User: An arginine stands out among the greasy helical side chains of this site, on the toxin co-regulated pilus biosynthesis protein Q C-terminal domain-containing protein from an unclassified Moritella.

The target sequence, possibly a single domain, is: MKFSLVPQIGAMLLLVTTTVTAQTVEIKSGTYGPQWANDIHGEQSVKELRKVVVELQAEVNLYQNIFNEFGDKLTSKLLTMTHTLDTRNKAINYIETKNGQQYAGIIPGSLKTQLYSLADRVGIKSVRWINVPKCVDWMIDSTYQIDVSNRESAIGELIEGYNLSYHIYDKDNSLNVTSLQYLEGCQ

The starting binder, a 67-residue, three-helix miniprotein, is: SKREIYLQMLAAADKFEAVKDAPDGYSDAGMRLLIKYYAQVVALMREFFATDDEDEDDLRRWARRQD

Predicted structure:
């Protein structure tokens, strides 16, 4: 899809001011992002999550011997689940203690929402959308992590593949995101 | 039925394994999904033992055929 430029209509296009659609979103700390991601950051949230896992594991252990008599498939899956959660609870505590500031988790869902969360994490105070209508968003369809140690690389990685370009202005910690393709407006 | 609940436990465990093996299974999002599916299995276990709708030997033989 190409941009439809009014300026291509004869020489008068050079005299007509082209209005670029722009929208700025101010980033308020803790406001954006999936609710579950915000709940894990506090020490109380980690303790509550770990307690839930311990209680669930205790209940599985009560029933494990009974399900051993029903077949190998469910038994094997239950053992795998219990072991996985024990190991990963330990790894999550390690990440929060030593590397919790190094990675951001991305899940299926709104691109714009997760961009605002990532922007907040890396010290960006506002996001300006250029040639992106307010109603346009993208749906991320996978789960992955982004290294947030370099904010240029982090933003670039998140928006890669959506025909978006970006620029970060260190002076005021602002981010411009520009659509590289025409997007039909909804206003 | 206990058979439907058993199959639902297998399905929830399969969803757990899909997240566990995903590239981002260690993320906060991945970890919450793992806990979600584990909790679903526990809830199904409670429902399984609250349901009394068939002979246990028949159920065990049937369950082993799902292997």

What can we learn by editing the binder?

Model: We can see which side chains the site appears to prefer. All structures and effects here come from a prediction model, and real binding may differ.

User: The first step is M31F, in the binder's second helix, where methionine touches that arginine, target R88. How does predicted affinity change?

Model: It rises, and this becomes the working design. F31 keeps R88 and also reaches target L49, L85, N89 and I92. The broad ring probably fills a largely hydrophobic patch that methionine leaves open.

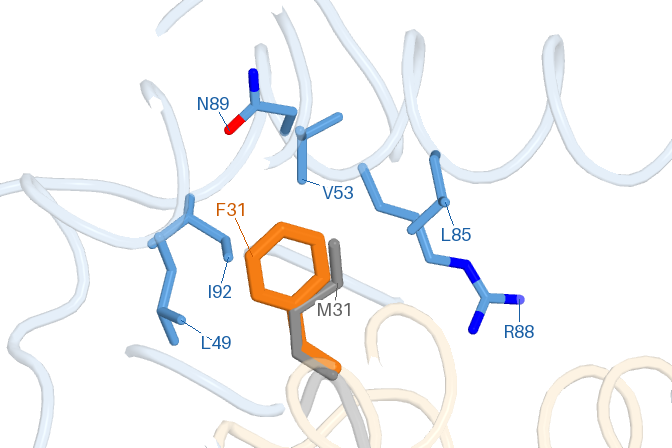
M31F beside target L49, V53, L85, R88, N89 and I92, with the old side chain gray, the new one orange and the target blue. In every panel, a dashed line is a polar contact in that particular model; the text goes by what most predictions agree on, which may be fewer bonds.

User: Next come K20S and Y38E. K20, in the first helix, touches target T80 and T84 and makes a backbone hydrogen bond with R88. Y38, in the second, lies against target L56, Q57, V60, M81 and L85 and hydrogen-bonds to T82. Is predicted binding lower or higher?

Model: Higher, so both edits join the working design. S20 keeps only the R88 bond, and E38 gives up Q57 and T82. The binder shifts, bringing its L34 and I35 onto target L85. Smaller side chains may let it settle closer, but neither edit can be credited alone.

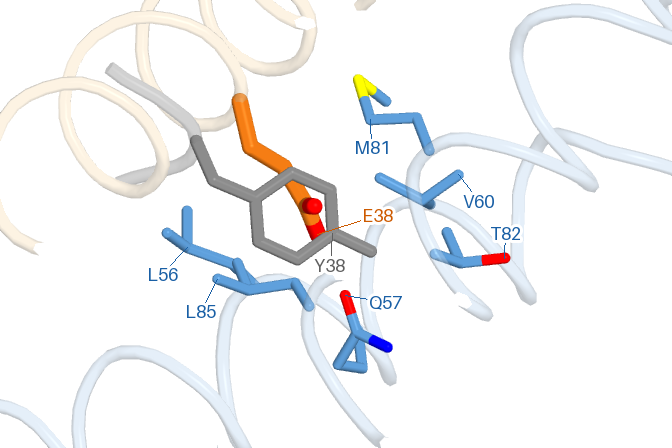
Y38E with target L56, Q57, V60, M81, T82 and L85.

User: D28, in the second helix, has no lasting partner in the working design. Is D28E likely to reinforce the interaction?

Model: No, it is likely left as is, and D28 stays. The longer glutamate reaches target V46, but a charged group presumably gains little from a valine.

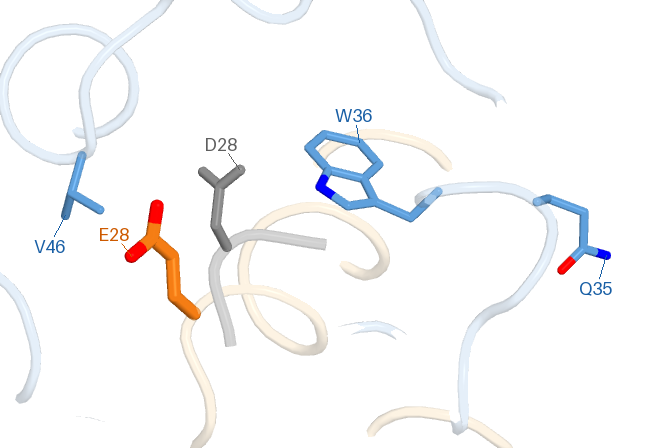
D28E with target Q35, W36 and V46.

User: Loop residue S27 has no stable contact, and R46, in the second helix, forms a salt bridge with target E59. Would a variant with S27M and R46Y beat the working design?

Model: Probably not; it is predicted to fall short. M27 meets target Y116, D120 and K125. Y46 touches target M12 and Y32 through P34, and hydrogen-bonds to E59 and Y63. The lost salt bridge or an accompanying shift in pose may outweigh these additions, though the edits are not separated.

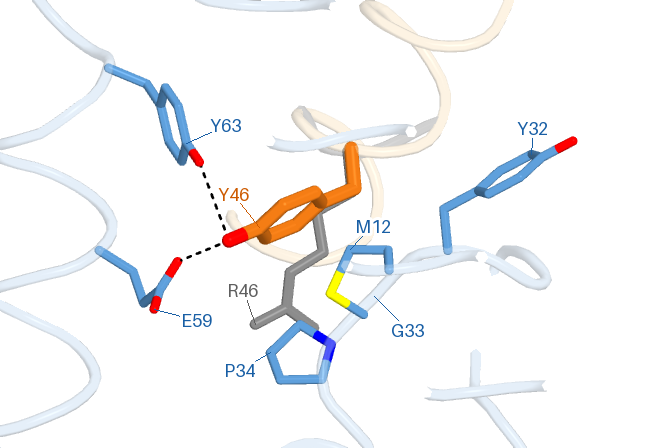
R46Y with target M12, Y32, G33, P34, E59 and Y63.

User: Y6, in the first helix, rests on target L74, and loop residue P23 on target Y116. What do Y6F and P23I do to predicted affinity?

Model: It holds steady, and neither is kept. F6 adds target F70, while I23 leaves Y116. Both changes may be minor, or they may cancel.

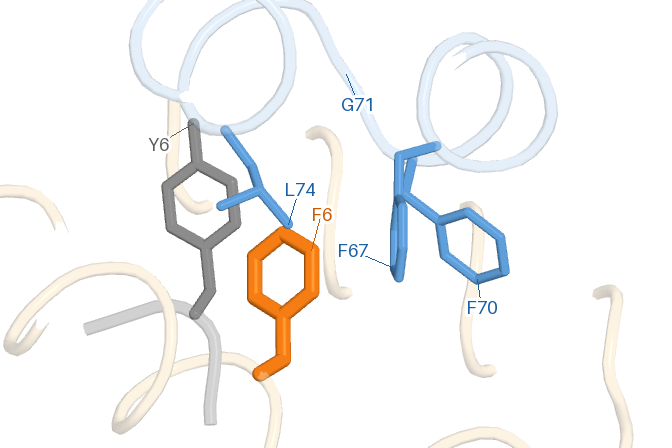
Y6F with target F67, F70, G71 and L74.

User: F16, in the first helix, covers target M81, T84 and L85. Is predicted binding lower or higher after F16S?

Model: Much lower. Serine holds none of those contacts, and as the binder moves, S20 loses target R88 while F31 and L34 leave target L85. The ring seems to be a hydrophobic anchor that also positions its neighbors.

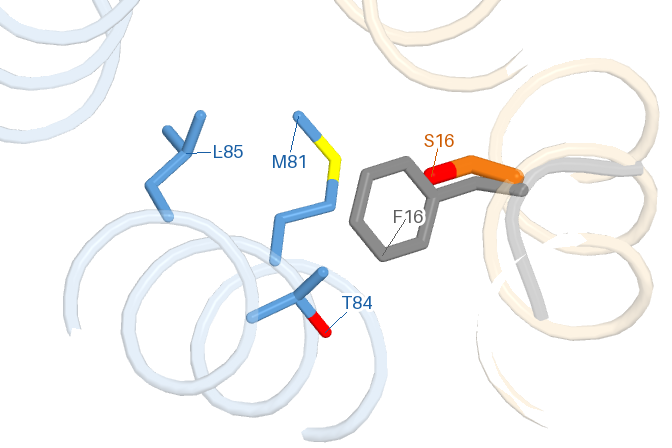
F16S with target M81, T84 and L85.

User: Now F16L, at that same position, comes with E38D, where glutamate lies along target L56, V60, M81 and L85. Is the interaction likely to be reinforced?

Model: No, it is likely badly undermined. L16 retains only M81. D38 loses L56 and V60 but forms a salt bridge with target R88, which loses its backbone bonds with binder S20 and G25 in the shifted pose. Both replacements may be too small, and either could drive the drop.

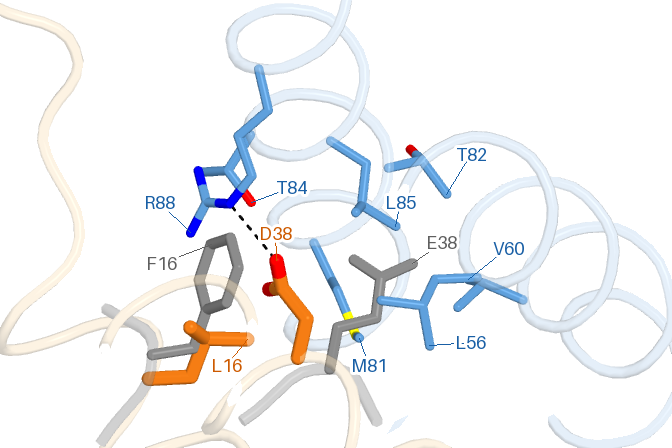
E38D and F16L with target L56, V60, M81, T82, T84, L85 and R88.

User: Loop residue G25 hydrogen-bonds to target R88 through the backbone. Would a G25S variant bind better than the working design?

Model: Probably not; they are predicted to be even, so glycine stays. Serine also hydrogen-bonds to R88, apparently trading like for like.

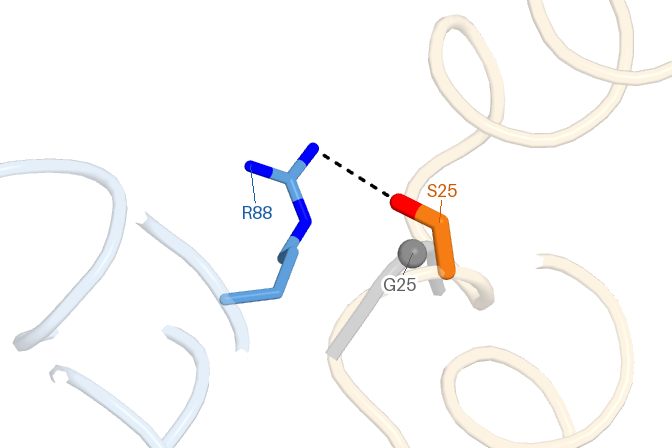
G25S with target R88.

User: F48, in the second helix, sits against target F67 and F70. How does predicted affinity respond to F48L?

Model: It falls. Leucine keeps F67 but misses F70, the pose changes, and binder M45 loses target V60. Spanning both target rings probably takes the larger, flatter side chain.

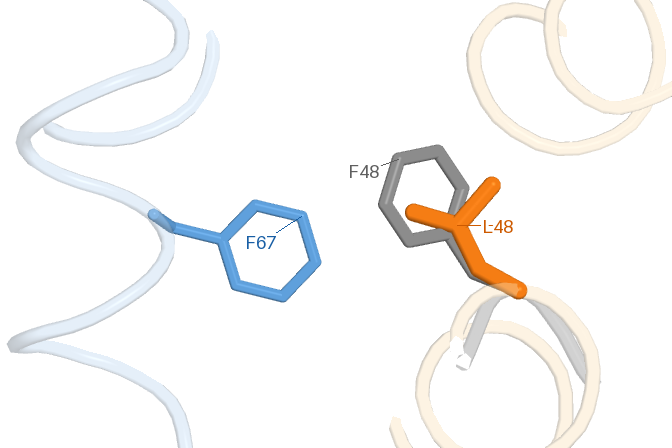
F48L with target F67.

User: Its neighbor F49 touches target Y63, I66 and F67. Is predicted binding lower or higher after F49V?

Model: Neither; it is essentially the same, and F49 stays. Valine keeps only Y63, which binder R46 now touches too. That may compensate, or this ring may simply matter less than F48.

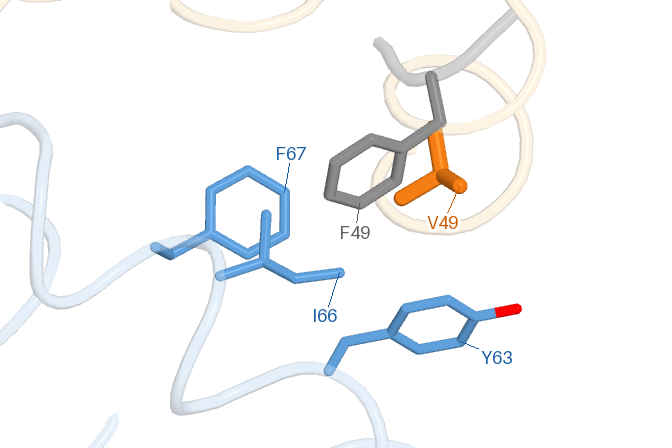
F49V with target Y63, I66 and F67.

User: The binder's terminal D67 touches target G71 and hydrogen-bonds to the backbone of D72 and K73, close to the negative charge of D72. Is D67E likely to strengthen the interaction?

Model: No, it is likely unchanged, so the edit is dropped. Glutamate keeps those contacts and avoids the close approach of like charges, suggesting that this repulsion costs little.

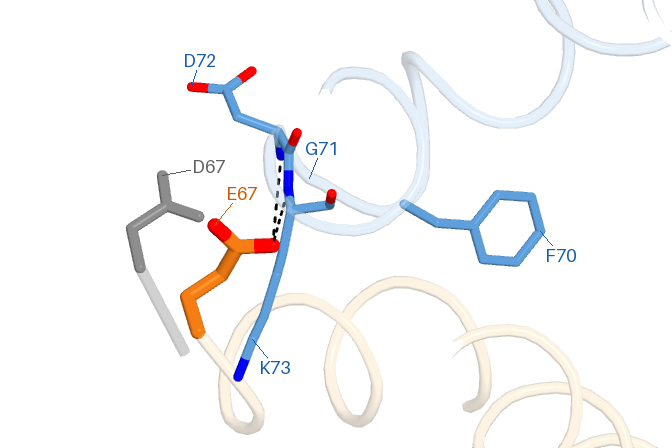
D67E with target F70, G71, D72 and K73.

User: S20 has its backbone bond with target R88, and E38 meets target L56, V60, M81 and L85. Would S20E with E38Y outperform the working design?

Model: Probably not; weaker binding is predicted. E20 swaps R88 for a hydrogen bond to target T84. Y38 recovers Q57 and T82, but the binder shifts and its L34 and I35 leave L85. This reverses the earlier gain at L85, fitting the idea that bulk hinders close seating, though again the edits are not separated.

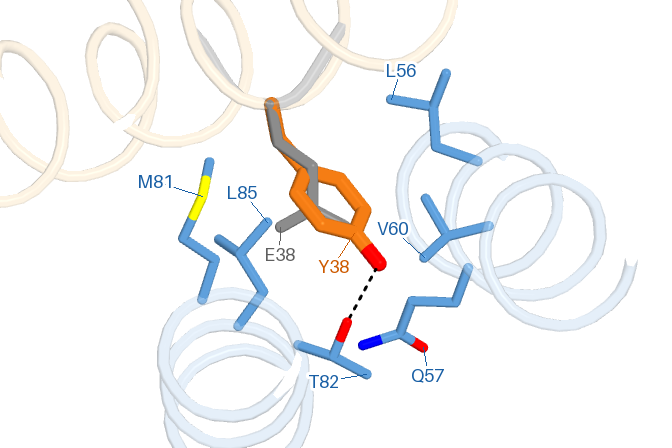
E38Y with target L56, Q57, V60, M81, T82 and L85.

User: E17, in the first helix, forms a salt bridge with target K77. F31 now nestles among target L49, V53, L85, R88, N89 and I92. What happens to predicted affinity with E17D and F31H?

Model: It falls. D17 keeps the bridge, although binder L10 loses K77. H31 touches target W36, R88 and I92 but leaves the rest of the patch. A smaller, polar ring plausibly suits that surface poorly, but E17D may contribute.

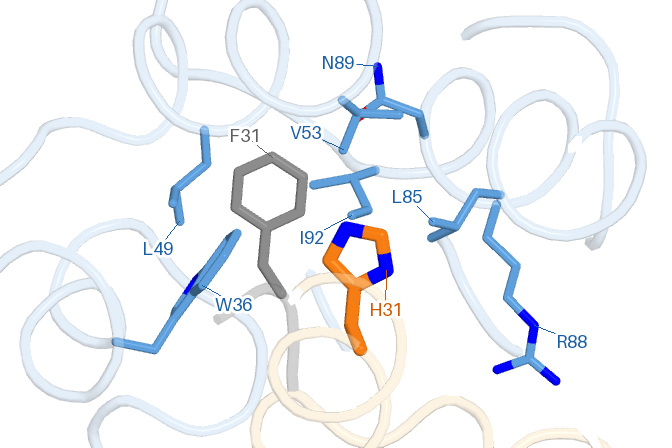
F31H with target W36, L49, V53, L85, R88, N89 and I92.

User: M9, in the first helix, contacts target F67 and L74. Is predicted binding lower or higher after M9A?

Model: Lower. Alanine reaches only L74, and the pose shifts, taking binder M45 off target V60 and bringing binder E56 near the like-charged target E69. Methionine's length probably fills the space beside F67.

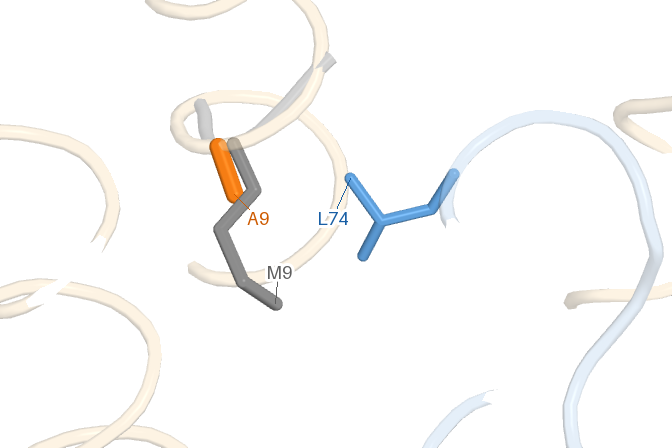
M9A with target L74.

User: I35, in the second helix, leans on target L49, V53 and L85. Is I35L likely to reinforce the interaction?

Model: No, it is predicted to weaken sharply. Leucine keeps those partners and adds target V52, so the contacts do not explain the drop. Isoleucine's branching near the backbone may fit better.

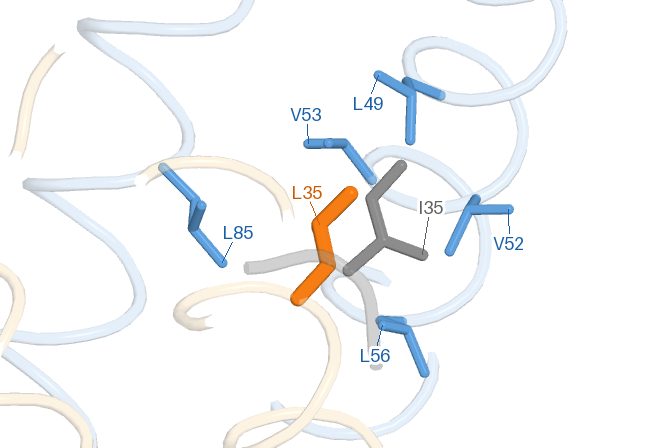
I35L with target L49, V52, V53, L56 and L85.

User: Loop residue A22 makes no consistent target contact. Would an A22L variant beat the working design?

Model: Probably not; the predictions are level, and alanine stays. Leucine finds no lasting partner either, so its extra surface presumably goes unused.

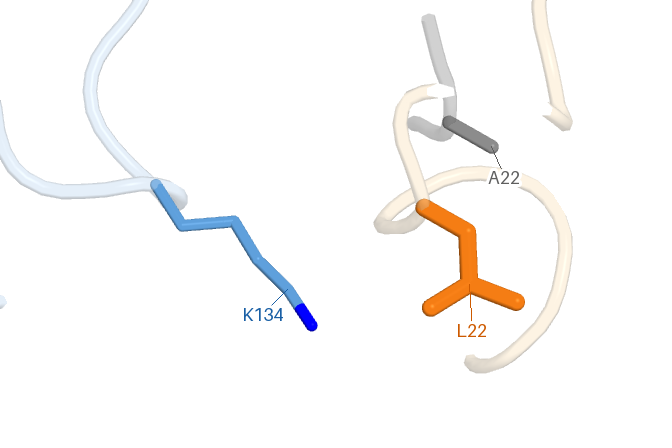
A22L with target K134.

User: Which design comes out best, and what does this target want?

Model: The best carries K20S, M31F and Y38E. It is predicted to bind better than the start, with a confidently modelled interface.

Its sequence is: SKREIYLQMLAAADKFEAVSDAPDGYSDAGFRLLIKYEAQVVALMREFFATDDEDEDDLRRWARRQD

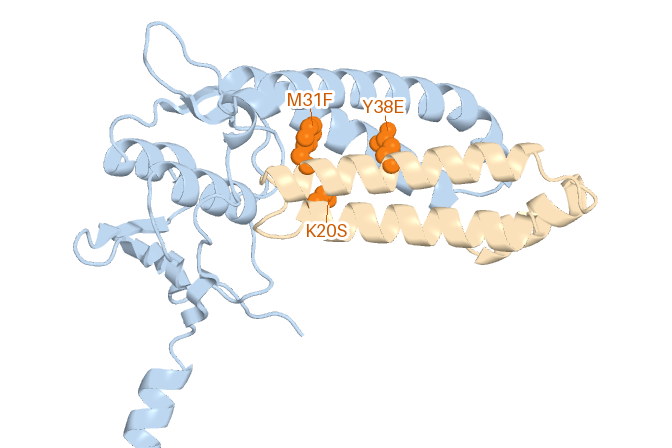
The final complex, with the target pale blue, the binder pale orange and the side chains that differ from the start as orange spheres.

The predictions favor well-fitted hydrophobic side chains along the target's helices. Binder F16, F31 and I35 surround target L85, with phenylalanine preferred at 16 and 31, and isoleucine over leucine at 35. Farther along, the long M9 reaches target F67, and the aromatic F48 spans F67 and F70.

Among polar residues, the predictions favor S20 and E38 as a pair. The best design also keeps backbone bonds from S20 and G25 to target R88, and salt bridges from binder E17 and R46 to target K77 and E59, though their separate worth is uncertain. Binder positions 22, 25, 28, 49 and 67 tolerate the replacements tried.

The predictions argue against shrinking the side chains at 9, 16 and 48, and against assuming that extra contacts or a conservative swap will help.